# Nanobody design against a Eubacteriaceae phosphoesterase

The starting design was a 116-residue nanobody that sat with all three CDR loops against a patch of strands, loops and a neighbouring helix on the target, a Eubacteriaceae phosphoesterase.

Starting design: QVQLVESGGGLVQPGGRLRLSCAASGFTIRLYLMQWYRQSPGTERELVAAIFPLQGVTDYGDSVKGRFTISRDNAKTTVYLEMNSLKPEDTATYYCSALDPDDRYWGRGTQVTVSS

Target: MASMKRIGVVSDSHGNIMNLQNAVLAMGEVDAIFHLGDYVRDAKKINVWSKVPVYWIRGNCDMGDSEGVELAKIKIAGKTIMACHGHLFGVKQDLAPLLCRGMEEKVDAVLFGHTHHTFIGEEEGILLLNPGALIGGHYSDAPSYAIVTIDRDEIAGEIHSLNQ

Structure prediction before any mutation:
């Protein structure tokens, strides 16, 4: 009997530790957390609130983090998830380069950030998901996070707003 | 297949030092939450130290902070536990653990005995 896996996804906290903490608490029990960059130093604080595996990705503002990765490929419950910040794939202009890379890597999902806007879509059997940003402030959208659920042979995403 | 093999345990006097090693095979340790646990007979396993994936942030149990250090060598696929200022209450079987989102793997353990 395959168990359901829940994966927390956050991005672009840009020093807003309160929103990051609130997102980690609001997501509840998860099996792992991805922080998709900007800033990796914020992501390191997740270990204070959650003792699950935390994967953090270098964003375009994370210069100087010599141990961060710009792209990670993680297998969870038989599904392969690719995570990146997105800046190296031009995601503000077009998602096609990122999709192409996901197809080359034969992944089931691609998690990205950078745009500060949420996104969920499926192309070529690949889930594309952007959790939005945690920074808050000058955007009209509330800060947000995502949950990716893997249950048996299905992978799906949900976006959650922090405005309660 | 994932395997974890601990080594470096033994008998030491109070105040002594030991270095435990956990040789891993079948996976990339940088992508796992690597941990040391310990257990004495009749007790639950106790988290001793952890090193988190990617950047390698470390965390320690209160009873060992300042005395023990976890580290890893990704090229040798090995996790270490440097144990200093050992006390009789550190006597236990020490287990290496690797955790990913799907599963937790355990080694067989290595015995550490601190006795005068």
């Amino acid at each position: 009997m395959a168990s359901m896996k829940r994966i927390g996804v956050v991005s672009d906290s840009h020093g807003n530790i309160m929103n990051l903490q609130n997102a980690v608490l609001a997501m509840g029990e998860v099996d792992a957390i991805f922080h998709l960059g900007d800033y990796v130093r914020d992501a390191k604080k997740i270990n204070v609130w959650s003792k699950v595996p935390v994967y953090w990705i270098r964003g375009n503002c994370d210069m100087g983090d010599s141990e961060g990765v710009e792209l990670a490929k993680i297998k969870i419950a038989g599904k392969t998830i690719m995570a990146c910040h997105g800046h190296l794939f031009g995601v503000k202009q077009d998602l096609a380069p990122l999709l192409c890379r996901g197809m080359e890597e034969k992944v089931d999902a691609v998690l990205f950030g950078h745009t500060h806007h949420t996104f969920i879509g499926e192309e070529e059997g690949i889930l594309l998901l952007n959790p939005g940003a945690l920074i808050g402030g000058h955007y009209s959208d509330a800060p947000s996070y995502a949950i990716v659920t893997i249950d048996r042979d299905e992978i799906a995403g949900e976006i959650h707003s922090l405005n309660q | 297949q994932v395997q974890l093999v601990e080594s470096g345990g033994g008998l030491v006097q109070p105040g002594g030092r030991l270095r435990l090693s956990c040789a891993a095979s079948g996976f990339t340790i940088r992508l796992y939450l690597m941990q040391w646990y310990r257990q004495s007979p009749g007790t639950e396993r106790e988290l001793v130290a952890a090193i988190f994936p990617l950047q390698g942030v470390t965390d320690y149990g209160d009873s060992v902070k300042g005395r023990f250090t976890i580290s890893r060598d990704n090229a040798k696929t090995t996790v270490y536990l440097e144990m200093n200022s050992l006390k009789p209450e550190d006597t236990a079987t020490y287990y290496c653990s690797a955790l990913d989102p799907d599963d937790r793997y355990w080694g067989r353990g290595t015995q550490v005995t601190v006795s005068s």

Numbering runs sequentially along each chain and follows no antibody scheme. CDR1 made a backbone hydrogen bond to target Tyr55, CDR2 gathered around target Trp56, and CDR3 reached target Lys5 and Ile76. All three loops touched target Pro53. Every structure and binding effect here was computed rather than measured.

Step 1. Mutating binder aspartate 100 to serine had a beneficial effect on predicted affinity, and the variant became the reference, the best design so far and the basis for further mutations. In CDR3, the aspartate had grazed target Pro53 and Tyr55, while serine grazed only Pro53. Some CDR1 and CDR2 packing was also lost, so the contacts did not explain the gain. Removing an unpaired charge near the interface may have helped.

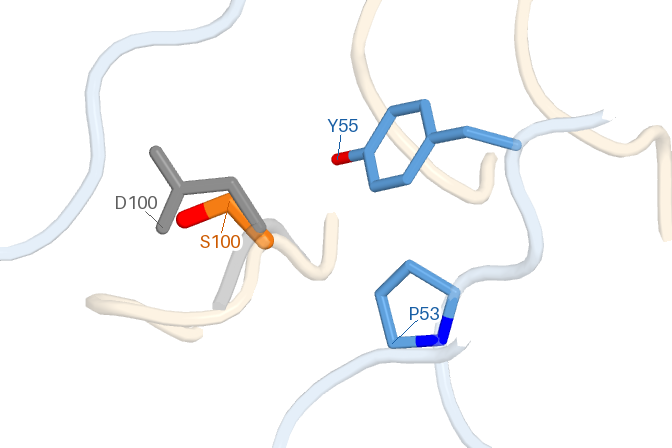
Aspartate 100 to serine beside target Pro53 and Tyr55, with the old side chain gray, the new one orange and target residues blue. Here and below, any dashes link polar atoms that lie close in one sampled model; the text follows the consensus of the predictions, so the two can differ.

Step 2. Against the reference, the variant taking binder leucine 54 to valine lost heavily on predicted affinity. This CDR2 leucine had rested against target Tyr55 and Val69, and the variant could not be placed reliably. The shorter, beta-branched valine perhaps failed to reach that hydrophobic surface.

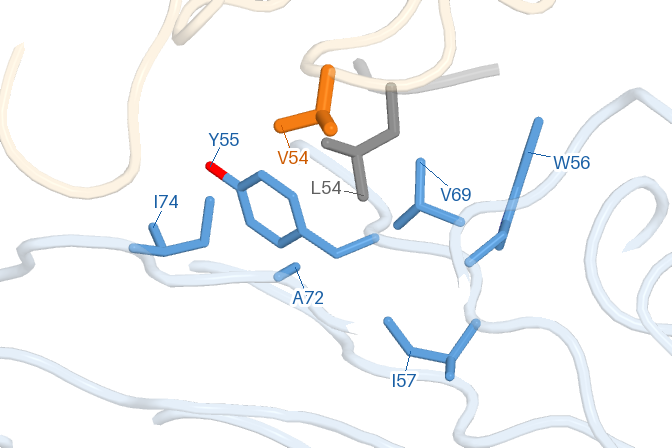
Leucine 54 to valine, with target Tyr55, Trp56 and Val69.

Step 3. Changing binder aspartate 59 to glutamine would, on this prediction, make binding weaker. The CDR2 aspartate had formed a salt bridge with target Lys51. No dependable pose emerged, but a neutral amide cannot keep that charge pairing, which probably accounted for the loss.

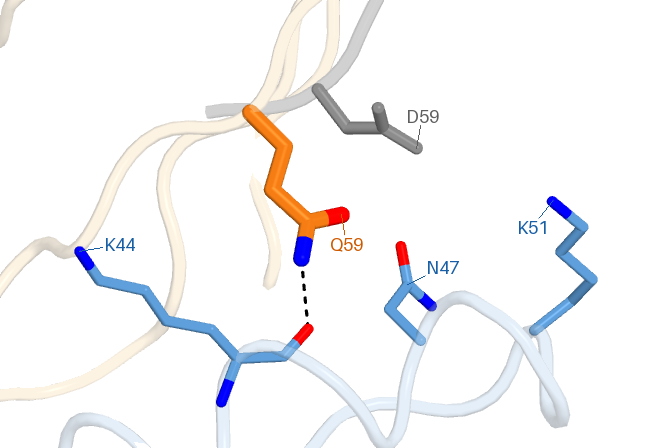
Aspartate 59 to glutamine, with target Lys44, Asn47 and Lys51.

Step 4. With a change of leucine 54 to histidine, the binder's engagement was expected to be severely impaired. Its position on the target became uncertain. A polar imidazole was plausibly a poor substitute for leucine against target Tyr55 and Val69.

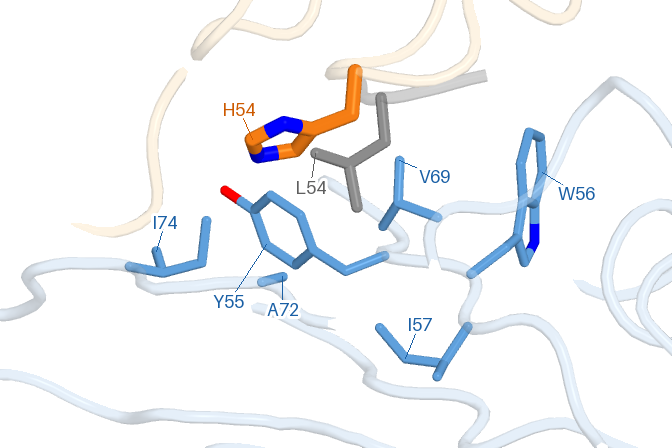
Leucine 54 to histidine, with target Tyr55, Trp56 and Val69.

Step 5. The joint effect of binder proline 53 to asparagine and serine 100 to glutamate on computed affinity was strongly detrimental. The CDR2 proline had lain against target Tyr55, and the serine had brushed target Pro53. The variant gave no trustworthy pose, and this step alone could not apportion the loss.

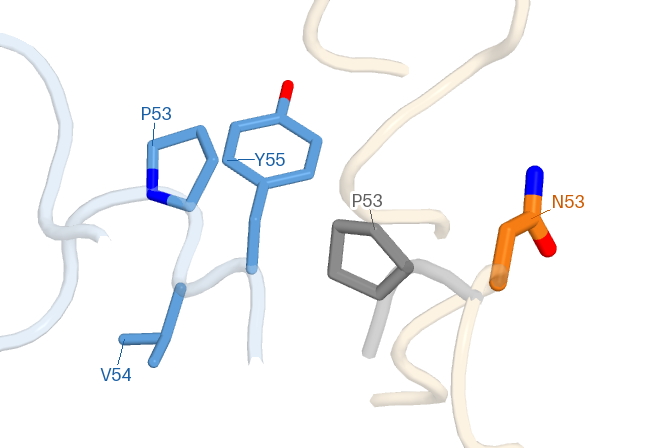
Proline 53 to asparagine, overlaid on the earlier pose, with target Pro53, Val54 and Tyr55.

Step 6. The variant combining binder serine 100 to tryptophan and aspartate 102 to tryptophan fell far behind the reference on modelled affinity. Binder Asp102 had packed against target Ile76 and hydrogen-bonded to the backbone of target Ala77. The new contacts were unresolved, though two bulky indoles may have crowded CDR3.

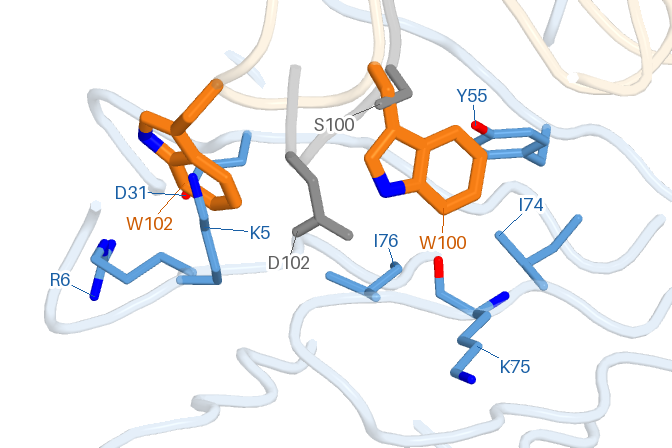
Serine 100 and aspartate 102 to tryptophan, overlaid on the earlier pose, with target Lys5, Tyr55 and Ile76.

Step 7. Binder serine 100 to glutamate, alone, was predicted to make binding much weaker. No clear binding mode remained, and serine's faint contact with target Pro53 offered little explanation. Since aspartate had been accommodated here, glutamate's extra length seemed a likelier cause than charge alone.

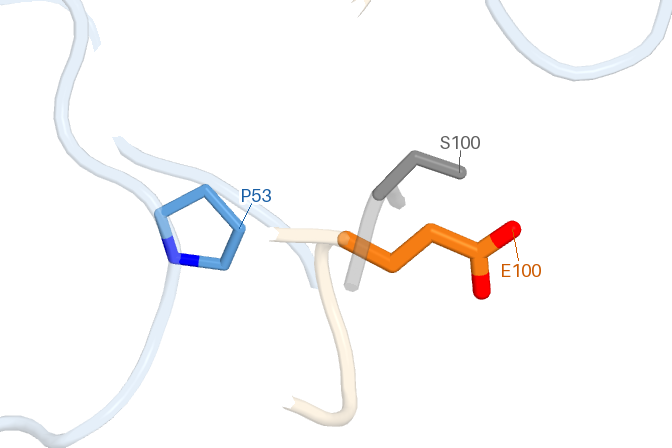
Serine 100 to glutamate, with target Pro53.

Step 8. If the binder took on proline 53 to methionine, its engagement was expected to suffer greatly. The proline ring had met target Tyr55, whereas the variant had no settled placement. Proline restricts the backbone, so a flexible replacement may have cost CDR2 its shape as well as that contact.

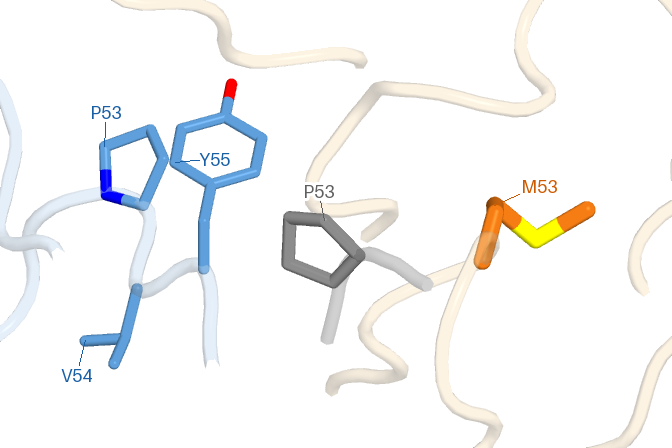
Proline 53 to methionine, overlaid on the earlier pose, with target Pro53, Val54 and Tyr55.

Step 9. Binder leucine 33 to histidine was detrimental to predicted affinity. The CDR1 leucine had packed against target Pro53, but histidine only skimmed target Asn47, Val52 and Pro53. Binder Leu31 lost its backbone hydrogen bond to target Tyr55, and binder Leu54 traded that tyrosine for target Ile74. The contacts gained in this rearrangement apparently did not repay the loss of a snug hydrophobic fit.

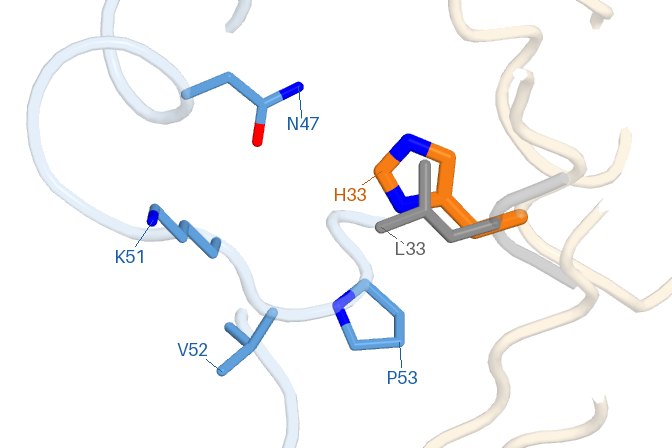
Leucine 33 to histidine, with target Asn47, Val52 and Pro53.

Step 10. Mutating binder serine 100 to phenylalanine gave a variant that lost to the reference by a wide margin on computed affinity. Serine had scarcely reached target Pro53, and the variant could not be positioned with confidence. Together with the glutamate result, this suggested little tolerance for large side chains here, charged or hydrophobic.

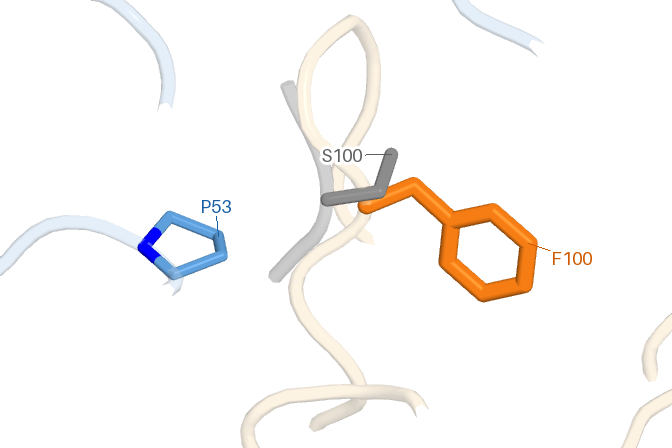
Serine 100 to phenylalanine, with target Pro53.

Step 11. Binder leucine 31 to glutamate together with valine 57 to proline was predicted to make binding stronger, and both entered the reference. In CDR1, Glu31 kept the backbone hydrogen bond to target Tyr55 and added packing against target Ile74. In CDR2, Pro57 stayed on target Trp56 but lacked valine's contact with target Lys44. Binder Gln55 left target Trp56, gaining contact with target Val69 and a backbone-to-backbone hydrogen bond with target Gly68. Proline may have steadied the loop, but this step isolated neither mutation.

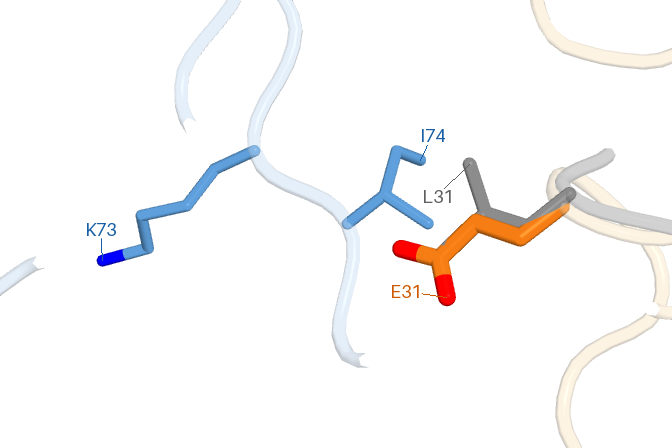
Leucine 31 to glutamate, with target Lys73 and Ile74.

Step 12. With phenylalanine 52 to glutamine, the binder's engagement was expected to be greatly enhanced, and this variant became the reference. The CDR2 phenylalanine had leaned on target Asn47 and Val54. Glutamine kept those contacts, added target Pro53, and hydrogen-bonded to target Asn47 and the backbone of target Val52 and Val54. Binder Leu54 gained a backbone hydrogen bond to target Trp56, although binder Gln55 lost contacts with target Gly68 and Val69. The amide probably satisfied polar groups that a phenyl ring could only cover.

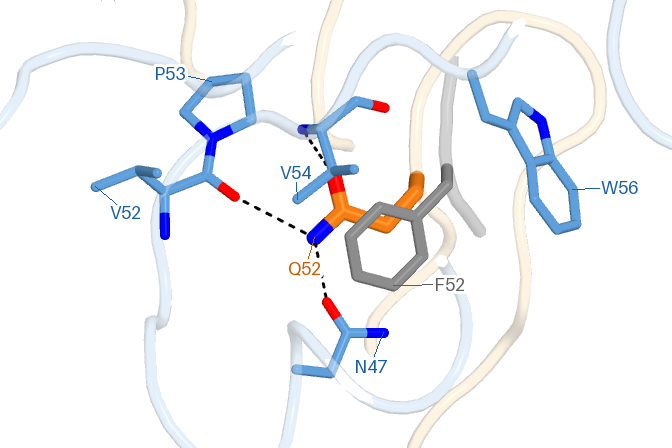
Phenylalanine 52 to glutamine, with target Asn47, Val52, Pro53 and Val54.

Step 13. The effect of binder proline 101 to leucine on modelled affinity was highly detrimental. This CDR3 proline had nestled among target Asp31, Ala32, Tyr55 and Ile76, its backbone hydrogen-bonded to target Lys5. Leucine yielded no reliable complex, suggesting that the compact ring mattered more than hydrophobicity alone.

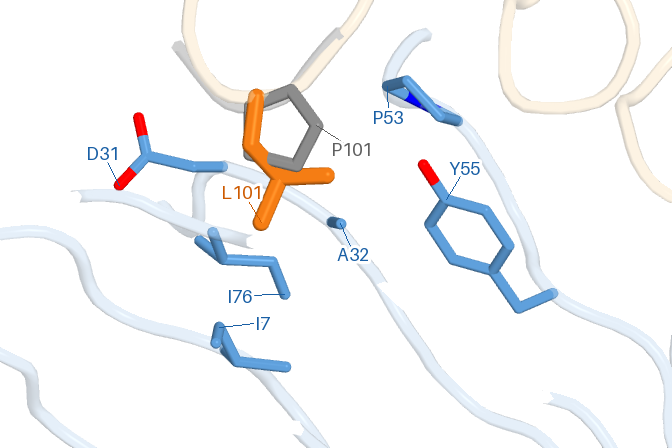
Proline 101 to leucine, with target Asp31, Ala32, Tyr55 and Ile76.

Step 14. The variant pairing binder leucine 54 to phenylalanine with serine 100 to valine lost badly to the reference on predicted affinity. Leucine had contacted target Tyr55, Trp56 and Val69, and serine had lightly touched target Pro53. With the new pose undetermined, either mutation could have been responsible.

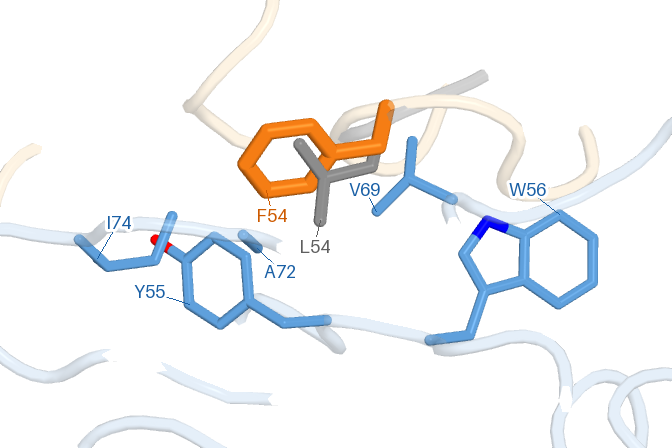
Leucine 54 to phenylalanine, overlaid on the earlier pose, with target Tyr55, Trp56 and Val69.

Step 15. Changing binder leucine 99 to alanine would, by the calculation, weaken binding. The CDR3 leucine had pressed against target Pro53, which alanine's methyl group hardly reached. Lost hydrophobic packing was the likely cause.

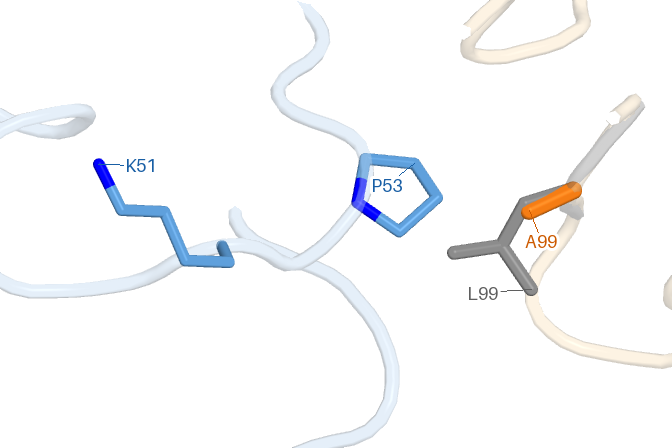
Leucine 99 to alanine, with target Lys51 and Pro53.

Step 16. Reverting binder proline 57 to valine was expected to impair engagement. In the current reference, proline touched both target Lys44 and Trp56. Valine kept only the latter, and binder Leu54 lost its backbone hydrogen bond to that tryptophan. This supported a contribution from proline itself, perhaps through holding CDR2 in shape.

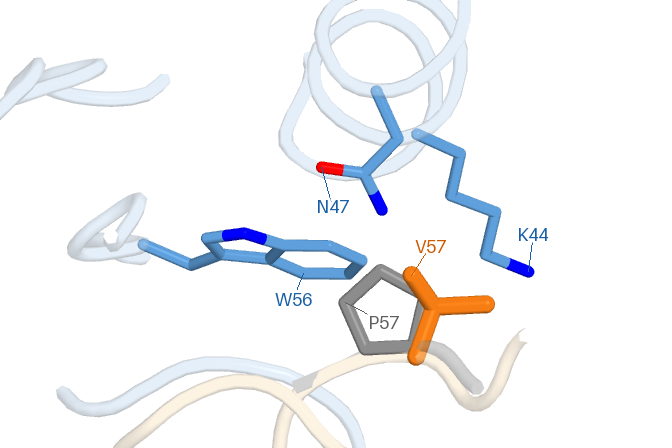
Proline 57 to valine, with target Lys44, Asn47 and Trp56.

Step 17. Binder leucine 54 to phenylalanine with leucine 99 to histidine had essentially no predicted effect on affinity, so the reference stood. Phenylalanine kept the packing against target Tyr55 and Val69, and packed against target Trp56 in place of the backbone hydrogen bond. Histidine, like leucine, covered target Pro53. This pointed to binder Val100 as the likelier problem in step 14, although compensation by histidine remained possible.

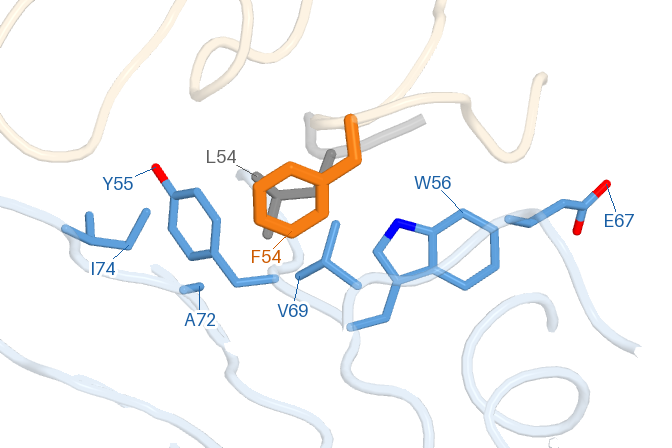
Leucine 54 to phenylalanine, with target Tyr55, Trp56, Glu67 and Val69.

Step 18. The variant carrying binder glycine 56 to alanine and proline 101 to isoleucine trailed far behind the reference on computed affinity. The CDR2 glycine had only grazed target Trp56, while the proline had sat among target Asp31, Ala32, Tyr55 and Ile76. No convincing pose was found. Losing the proline was a plausible cause given step 13, but the alanine was never tested alone.

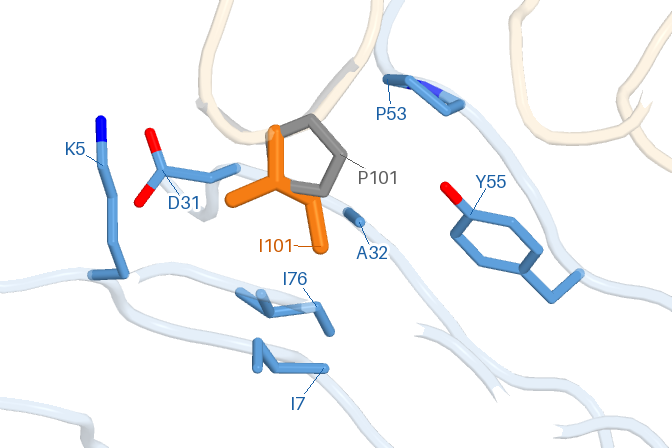
Proline 101 to isoleucine, with target Lys5, Asp31, Ala32, Tyr55 and Ile76.

The best design overall came from step 12 and was predicted to bind far better than the start, with a confidently modelled interface. It carried leucine 31 to glutamate, phenylalanine 52 to glutamine, valine 57 to proline and aspartate 100 to serine.

Final design: QVQLVESGGGLVQPGGRLRLSCAASGFTIREYLMQWYRQSPGTERELVAAIQPLQGPTDYGDSVKGRFTISRDNAKTTVYLEMNSLKPEDTATYYCSALSPDDRYWGRGTQVTVSS

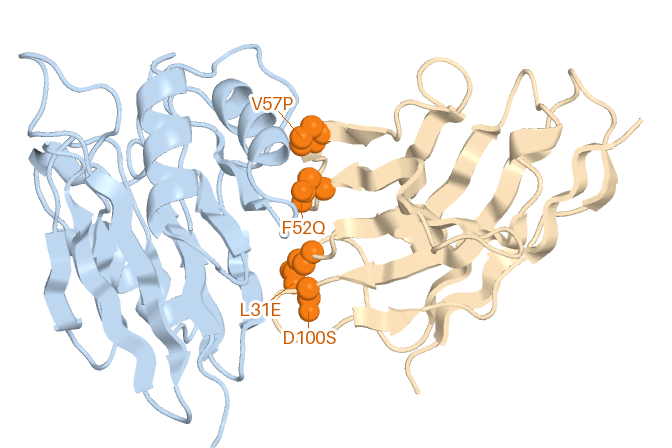
The final complex, with the target pale blue, the binder pale orange and side chains that differ from the start as orange spheres.

The predictions favored a binder that combined hydrogen bonds with close packing along target Val52 to Trp56. The clearest gain came from an amide at binder position 52, bonding to the target backbone and target Asn47. Target Pro53 was best served by leucine at binder position 33 and a side chain larger than alanine at 99. Binder position 54 suited a sizeable hydrophobe, leucine or possibly phenylalanine, against target Tyr55 and Val69. Around this core, binder Asp59 paired with target Lys51, while binder Glu31 and Asp102 contacted target Ile74 and Ile76 respectively, though neither of those last two binder positions was tested alone.

The predictions also favored prolines at binder positions 53, 57 and 101 and a small serine at 100. They argued against replacing those prolines, placing a large residue at 100, removing the charge at 59, shortening the leucines at 54 or 99, or putting histidine at 33 or 54.